Interviewer: The target is a winged helix-turn-helix domain-containing protein from Dysgonomonas, possibly just one domain of it: MVKRDINIRAKFIRGLLLTNKEMSLRQIVEITKHDDITVAVTIGWLLHDERIKAYKDQFGSIHLVFDSPISEIYY

The starting binder is an antibody Fv: VH: QVQLVQSGAEVKKPGASVKVSCRASGYSIIGDFIHWVRQAPGQGLEWMGWSFPVADMTNYTQKFQGRVTLTTDTSINTAYMELSRLRPDDTAVYYCARLASNVKSLGLIDPWGQGTLVTVSS VL: QSVLTQPPSASGSPGQSVTISCTGTSNDIGRYNYFSWYQHHPGKAPKLMIYEVSKGNSGVPDRFSGSKSGNTASLTVSGLQAEDEADYYCNSIISDFRIVFGGGTKLTVL

Predicted structure:
Amino acid sequence: MVKRDINIRAKFIRGLLLTNKEMSLRQIVEITKHDDITVAVTIGWLLHDERIKAYKDQFGSIHLVFDSPISEIYY
Amino acid sequence: QVQLVQSGAEVKKPGASVKVSCRASGYSIIGDFIHWVRQAPGQGLEWMGWSFPVADMTNYTQKFQGRVTLTTDTSINTAYMELSRLRPDDTAVYYCARLASNVKSLGLIDPWGQGTLVTVSS
Amino acid sequence: QSVLTQPPSASGSPGQSVTISCTGTSNDIGRYNYFSWYQHHPGKAPKLMIYEVSKGNSGVPDRFSGSKSGNTASLTVSGLQAEDEADYYCNSIISDFRIVFGGGTKLTVL
């Protein structure tokens, strides 16, 4: 049950990353309206997927980037 | 211009199913959410669910879980809403509406389809 | 299933201002700014007037304005015109892009 919930949330966030190319952790929390811990667990699962990269900007904010041919196309 | 065009009005008997189409033009539906909303006579707007084609995901309200099926055909840029086991109180105008998945322009549900009247009577 | 509470009706004379309230909870209004107002004339599609609490949609006159305080959002229509007579719905986007509408307010221009 917990693993299925993580899979569903990860699938949703991956869809958003595909269309937006990049999202901050703050944007993901605001859009999904899940608590920070739930989002962090889901992002940890997503980062096992080699297609997703993370970096910290100059203000300390964490960003996810979808690094695939589809993520290079603007919508 | 961005536009959603829905299929025509339908008259159904109780127990039947209806499938309403919603064709998009001016953008590709694959990257956005397609919401479905209905309004019964004398009632307010009622959200039914969304489809998110790029993720192959749908989401339904509890009320419609098990009776509604949202599908898309991205090759013809069209979304579908199917409602089964129709009852007279399913008589309503059914709308599709776009929510862009762009996180920088949040909450922008626009455009809406023109609406499809579904009448369920015995 | 969240519910946003609106007054069932509102009225004003031409040229006056009317404010329509929409009350919810911190989980649908108070914490987030994904809040919108729709105008709905019978027989037409709903029209987005205000999004992100206070942003006017393209082609919407400035006399339509939105605000939020705590768990209550407000739509103000100033300089009322006969064409403003319609149903008005508040809308919030909640978790996972699920949405919730208010019950609607019928605005009558006297």

Where do they meet?

Designer: Heavy-chain loops cover the target helix bearing Lys11, Phe12, Gly15 and Leu16, reaching Asn20 and Met23. The light chain meets target Ile31, Thr32 and the loop residues Lys33 and His34. H: and L: mark the antibody chains, each numbered sequentially; unprefixed residues are the target's. All structures and outcomes here are computed, with nothing measured.

Interviewer: What does H:F33V + L:D96H do?

Designer: Computed binding drops sharply. Originally H:Phe33 rests against Phe12 and Leu16, while L:Asp96 hydrogen-bonds to His34 and the Thr32 backbone. Losing the ring or the acid could matter, but the variant has no reliable placement to inspect.

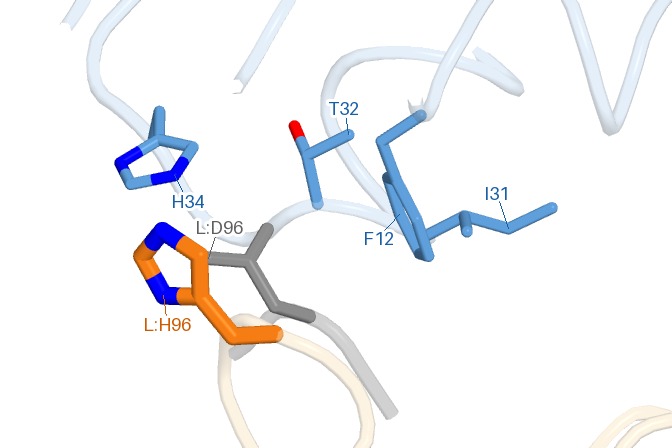
L:D96H, overlaid on the earlier pose, near Phe12, Thr32 and His34, with the old side chain gray, the new orange and the target blue. Dashes in these pictures mark polar contacts in a single prediction; the text follows the consensus of the predictions, so the two can differ.

Interviewer: And H:N102D + L:D96N?

Designer: It is far inferior by the score, again without a dependable pose. H:Asn102 only grazes Asn20 beforehand. The pair moves a negative charge from beside His34 to CDR-H3, and either half could be responsible.

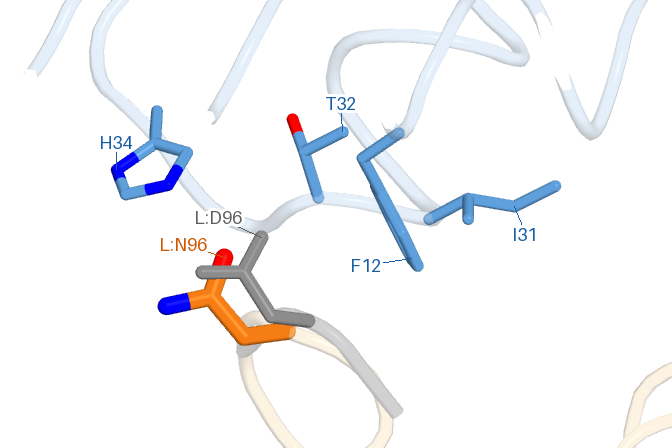
L:D96N, overlaid on the earlier pose, near Thr32 and His34.

Interviewer: How about H:F52L + H:D56N + H:V103P?

Designer: The predicted effect is strongly negative, and the docking is uncertain. H:Phe52 normally covers Phe12, Gly15 and Leu16, while H:Asp56 and H:Val103 make backbone hydrogen bonds to Lys11 and Asn20. Proline lacks an amide hydrogen and restricts the loop, one possible cause among several.

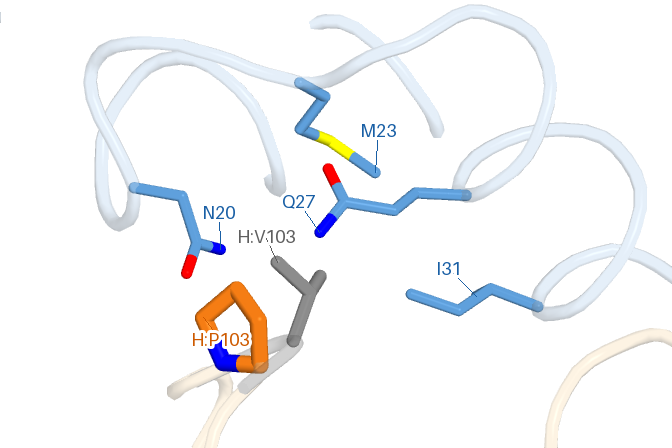
H:V103P, overlaid on the earlier pose, near Asn20, Met23 and Ile31.

Interviewer: What happens with H:V54E + H:M57R + H:V103H?

Designer: The modelled interface deteriorates badly, leaving no trustworthy pose. The original side chains lie against Gly15 and Leu18, Lys11 and Phe12, and Asn20, Met23 and Ile31, respectively. Charged or polar groups probably suit these largely greasy surfaces poorly.

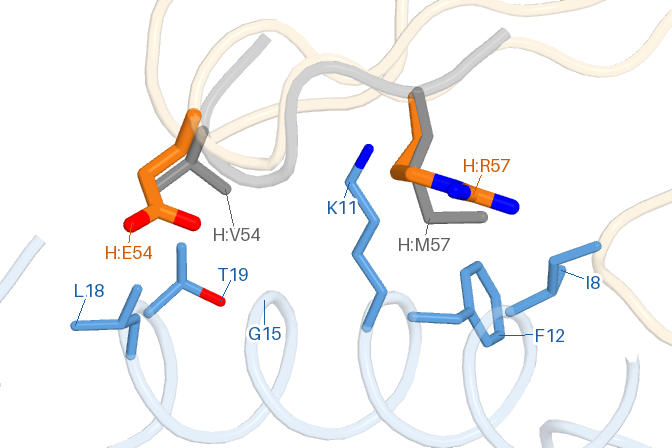
H:V54E + H:M57R, overlaid on the earlier pose, near Lys11, Phe12, Gly15 and Leu18.

Interviewer: What about H:A55G + L:S95Q?

Designer: Computed binding goes down. Glycine, like alanine, just brushes Lys11 and Gly15. Glutamine keeps serine's Lys33 contact and adds hydrogen bonds to that residue's backbone and His34, yet H:Phe52 loses Phe12. That lost packing may outweigh the new bonds.

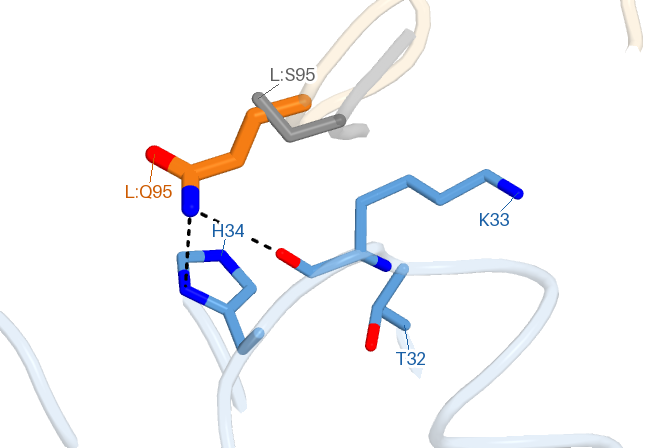
L:S95Q beside Thr32, Lys33 and His34.

Interviewer: And L:Y32E + L:Y34L?

Designer: The predicted effect is roughly neutral. Both tyrosines lean on Lys33; glutamate keeps that contact, leucine hardly does, and L:Phe97 loses Phe12. An acid near lysine might offset the losses. The starting sequence remains the best design so far.

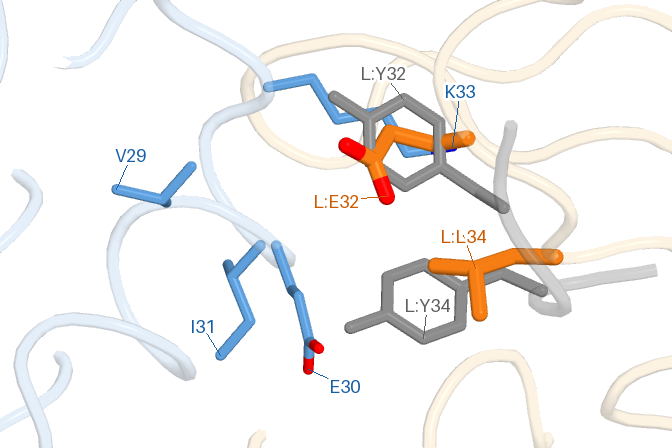
L:Y32E + L:Y34L near Glu30 and Lys33.

Interviewer: How does H:S101Q + L:S95H fare?

Designer: It is inferior by the score. H:Ser101 hydrogen-bonds to Thr19 and, through backbone, to Asn20. Glutamine still bonds to Asn20 but only presses against Thr19 and Leu16, so it may be too bulky. Histidine also loosens the contact L:Ser95 has with Lys33.

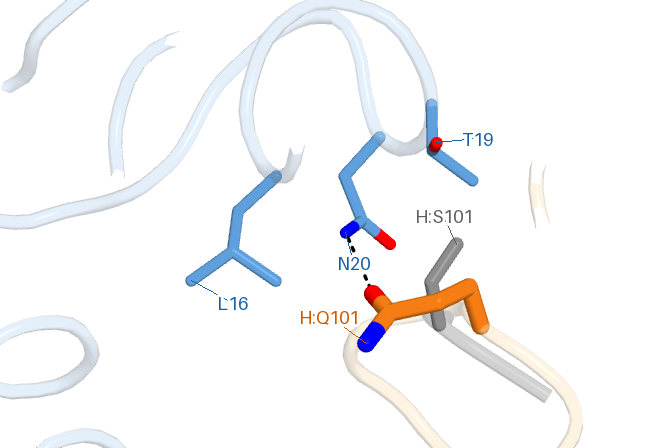
H:S101Q beside Leu16, Thr19 and Asn20.

Interviewer: What about H:S101R + H:V103T?

Designer: Computed binding falls steeply, and no convincing pose emerges. Both original residues hold Asn20 through backbone bonds. Arginine may crowd that spot, while threonine introduces a hydroxyl where valine meets nonpolar Met23 and Ile31.

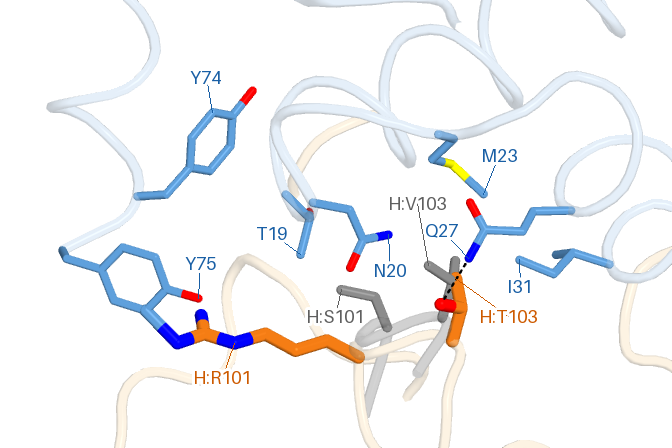
H:S101R + H:V103T with Thr19, Asn20, Met23 and Ile31.

Interviewer: And H:A55V + H:V103L?

Designer: The modelled interface improves, making this the best design so far. H:Val55 turns alanine's glancing contact into packing on Lys11 and Gly15, with a backbone bond to Lys11. H:Leu103 keeps Asn20 and Met23 but releases Ile31. Elsewhere, L:Arg31 gains Lys33 and L:Asp96 gains Phe12, which H:Phe52 loses. Modest nonpolar enlargement seems to fit, though neither replacement is tested alone.

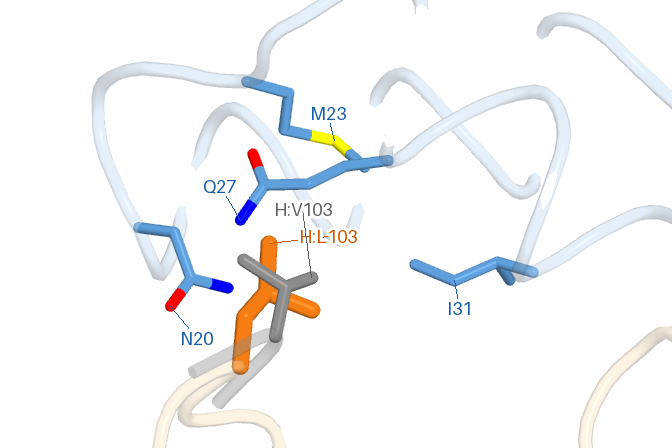
H:V103L near Asn20, Met23 and Ile31.

Interviewer: From there, what does H:L103F + L:D96R do?

Designer: The predicted effect is heavily negative, with no reliable pose. A rigid ring may not fit where leucine meets Asn20 and Met23. Arginine also reverses the charge of L:Asp96, which at this stage touches Phe12 and pairs backbones with Ile31.

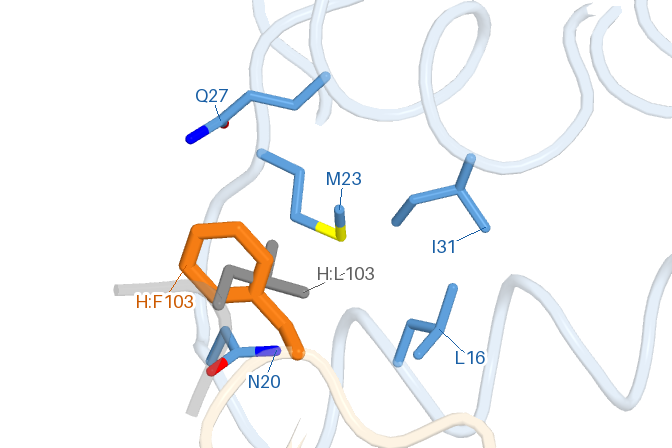
H:L103F near Asn20, Met23 and Ile31.

Interviewer: And H:W50T + H:L103Y + L:D96H?

Designer: This variant is far inferior by the score, and its placement is uncertain. It removes the H:Trp50 ring from Phe12, puts a ring where leucine meets Met23, and replaces L:Asp96. Each variant lacking that aspartate fares badly, but always alongside other replacements.

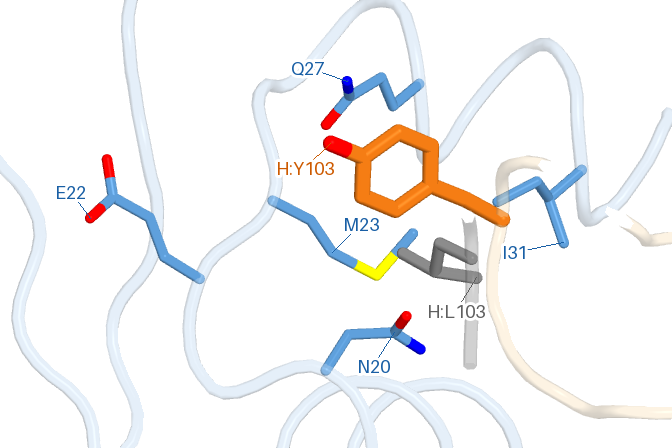
H:L103Y near Asn20, Met23 and Ile31.

Interviewer: What comes of H:L99G + L:I94G?

Designer: Computed binding goes up, and both are carried forward. Neither original residue steadily touches the target, and of the glycines only L:Gly94 skims Ile31 and Lys33. H:Asp56 regains its backbone bond to Lys11, L:Asn27 gains one to Lys33, and L:Tyr32 reaches Glu30, while L:Arg31 and L:Ser95 loosen from Lys33. The benefit is probably indirect, with glycine letting the loops resettle.

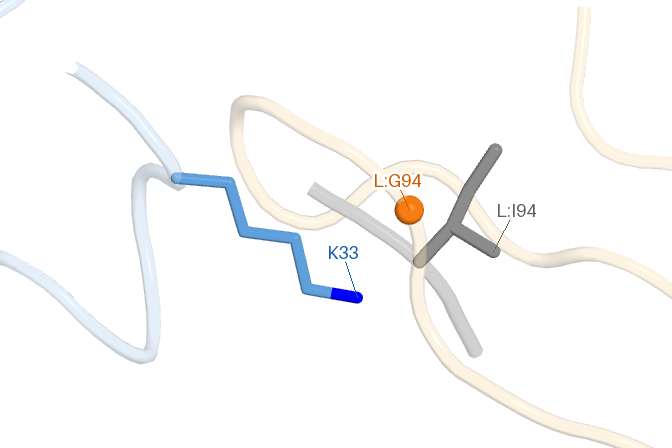
L:I94G near Lys33.

Interviewer: How about H:V54I + H:S101A + L:S95R?

Designer: It is superior by the score and becomes the best design so far. Isoleucine keeps valine's contacts with Gly15 and Leu18 but drops Thr19. Alanine preserves the backbone bond to Asn20, which needs no hydroxyl. Arginine packs against and hydrogen-bonds to His34, whereas serine only grazes Thr32 and Lys33, and L:Tyr34 gains Ile31. Arginine's reach plausibly helps, but the credit cannot be divided.

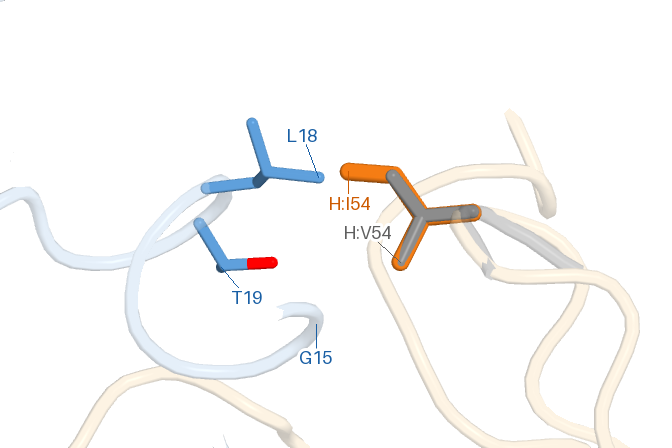
H:V54I near Gly15, Leu18 and Thr19.

Interviewer: And H:F52W + L:R31K + L:I99L?

Designer: The modelled interface deteriorates. Neither light-chain position makes steady contact, before or after. Tryptophan covers Phe12, Gly15 and Leu16 as phenylalanine does, and H:Leu103 gains Ile31. However, H:Phe33 loses Leu16, H:Ile54 loses Gly15 and H:Met57 loses Ile8.

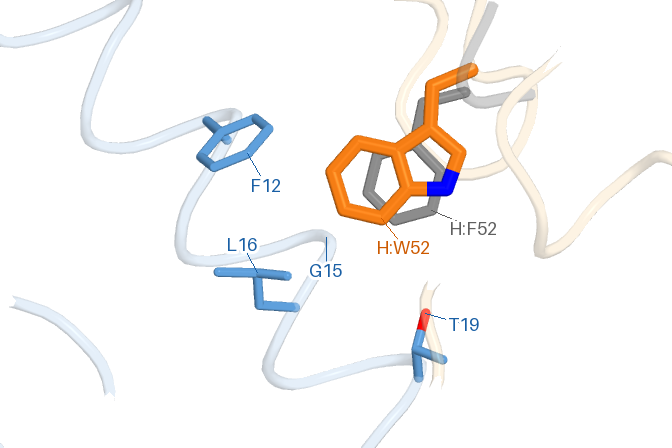
H:F52W against Phe12, Gly15 and Leu16.

Interviewer: What about H:F52W + L:I93F?

Designer: Computed binding goes down here too. L:Phe93 keeps isoleucine's backbone bond to Lys33 and adds Phe12. Tryptophan again retains its own contacts while the same heavy-chain neighbours lose theirs. That repetition suggests the larger ring pushes them off the helix.

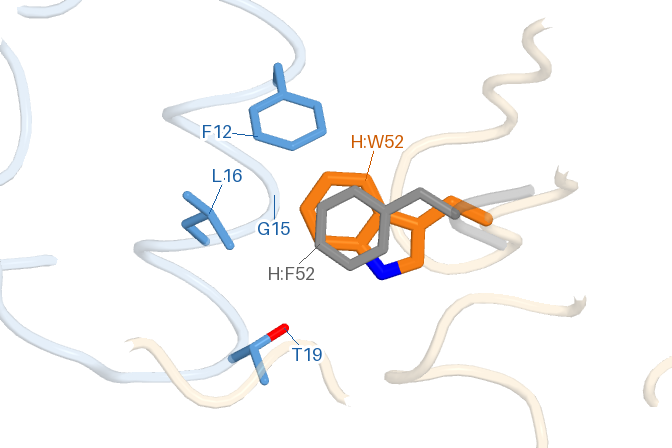
H:F52W with Phe12, Gly15, Leu16 and Thr19.

Interviewer: And H:I54R + L:D28N + L:R95K?

Designer: It is about level by the score, so it is not kept. Arginine retains Leu18 and trades Gly15 packing for a hydrogen bond to Thr19. Lysine touches His34 without the previous hydrogen bond, and L:Ile93 loses its bond to Lys33. Position L:28 barely reaches Lys33 either way. Gains and losses may cancel.

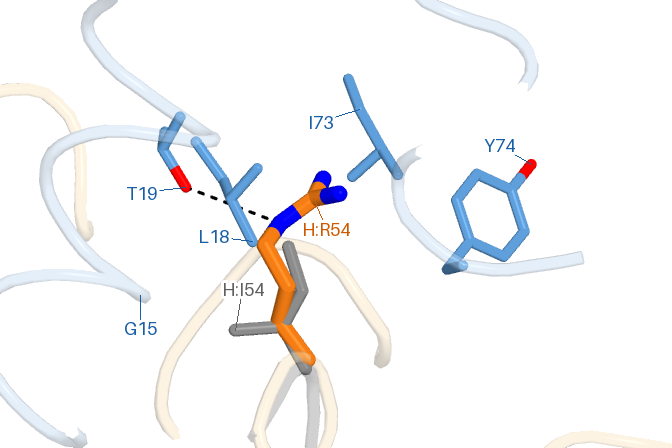
H:I54R near Gly15, Leu18 and Thr19.

Interviewer: Which design is best overall?

Designer: The one carrying H:V54I + H:A55V + H:L99G + H:S101A + H:V103L + L:I94G + L:S95R. It has a confidently modelled interface and is far superior to the start by the score: VH: QVQLVQSGAEVKKPGASVKVSCRASGYSIIGDFIHWVRQAPGQGLEWMGWSFPIVDMTNYTQKFQGRVTLTTDTSINTAYMELSRLRPDDTAVYYCARGAANLKSLGLIDPWGQGTLVTVSS VL: QSVLTQPPSASGSPGQSVTISCTGTSNDIGRYNYFSWYQHHPGKAPKLMIYEVSKGNSGVPDRFSGSKSGNTASLTVSGLQAEDEADYYCNSIGRDFRIVFGGGTKLTVL

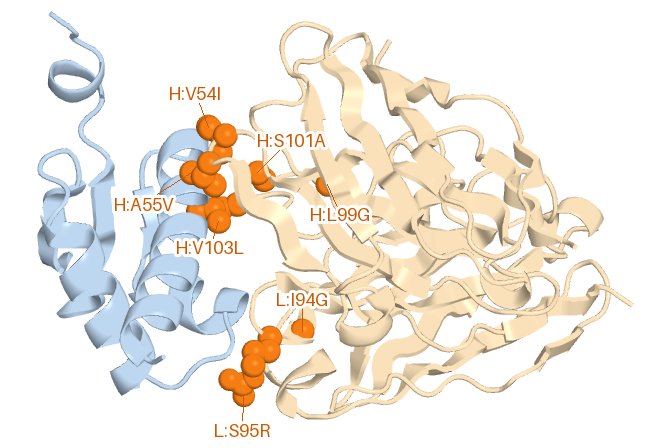
The whole final complex, target pale blue and binder pale orange, with side chains that differ from the start as orange spheres.

Interviewer: What does this target want from a binder?

Designer: The predictions favor nonpolar cover around Phe12, Gly15 and Leu16, supplied by the rings of H:Phe33, H:Trp50, H:Phe52 and L:Phe97, together with H:Met57. Branched aliphatic side chains suit H:54 and H:55, although H:54 appears to tolerate arginine. Near Asn20 and Met23, they favor a small H:101 and leucine at H:103, preserving the backbone bonds, with H:Leu106 on Ile31.

At the target's loop, they favor L:Arg95 against His34 and retaining L:Asp96, which in the final model bonds to Thr32 and His34 and forms a salt bridge with Arg9. Glycines at H:99 and L:94 help as a pair.

They disfavor tryptophan at H:52, long side chains at H:101, aromatic, polar or proline residues at H:103, and replacing L:Asp96. Each warning is an inference from combined replacements.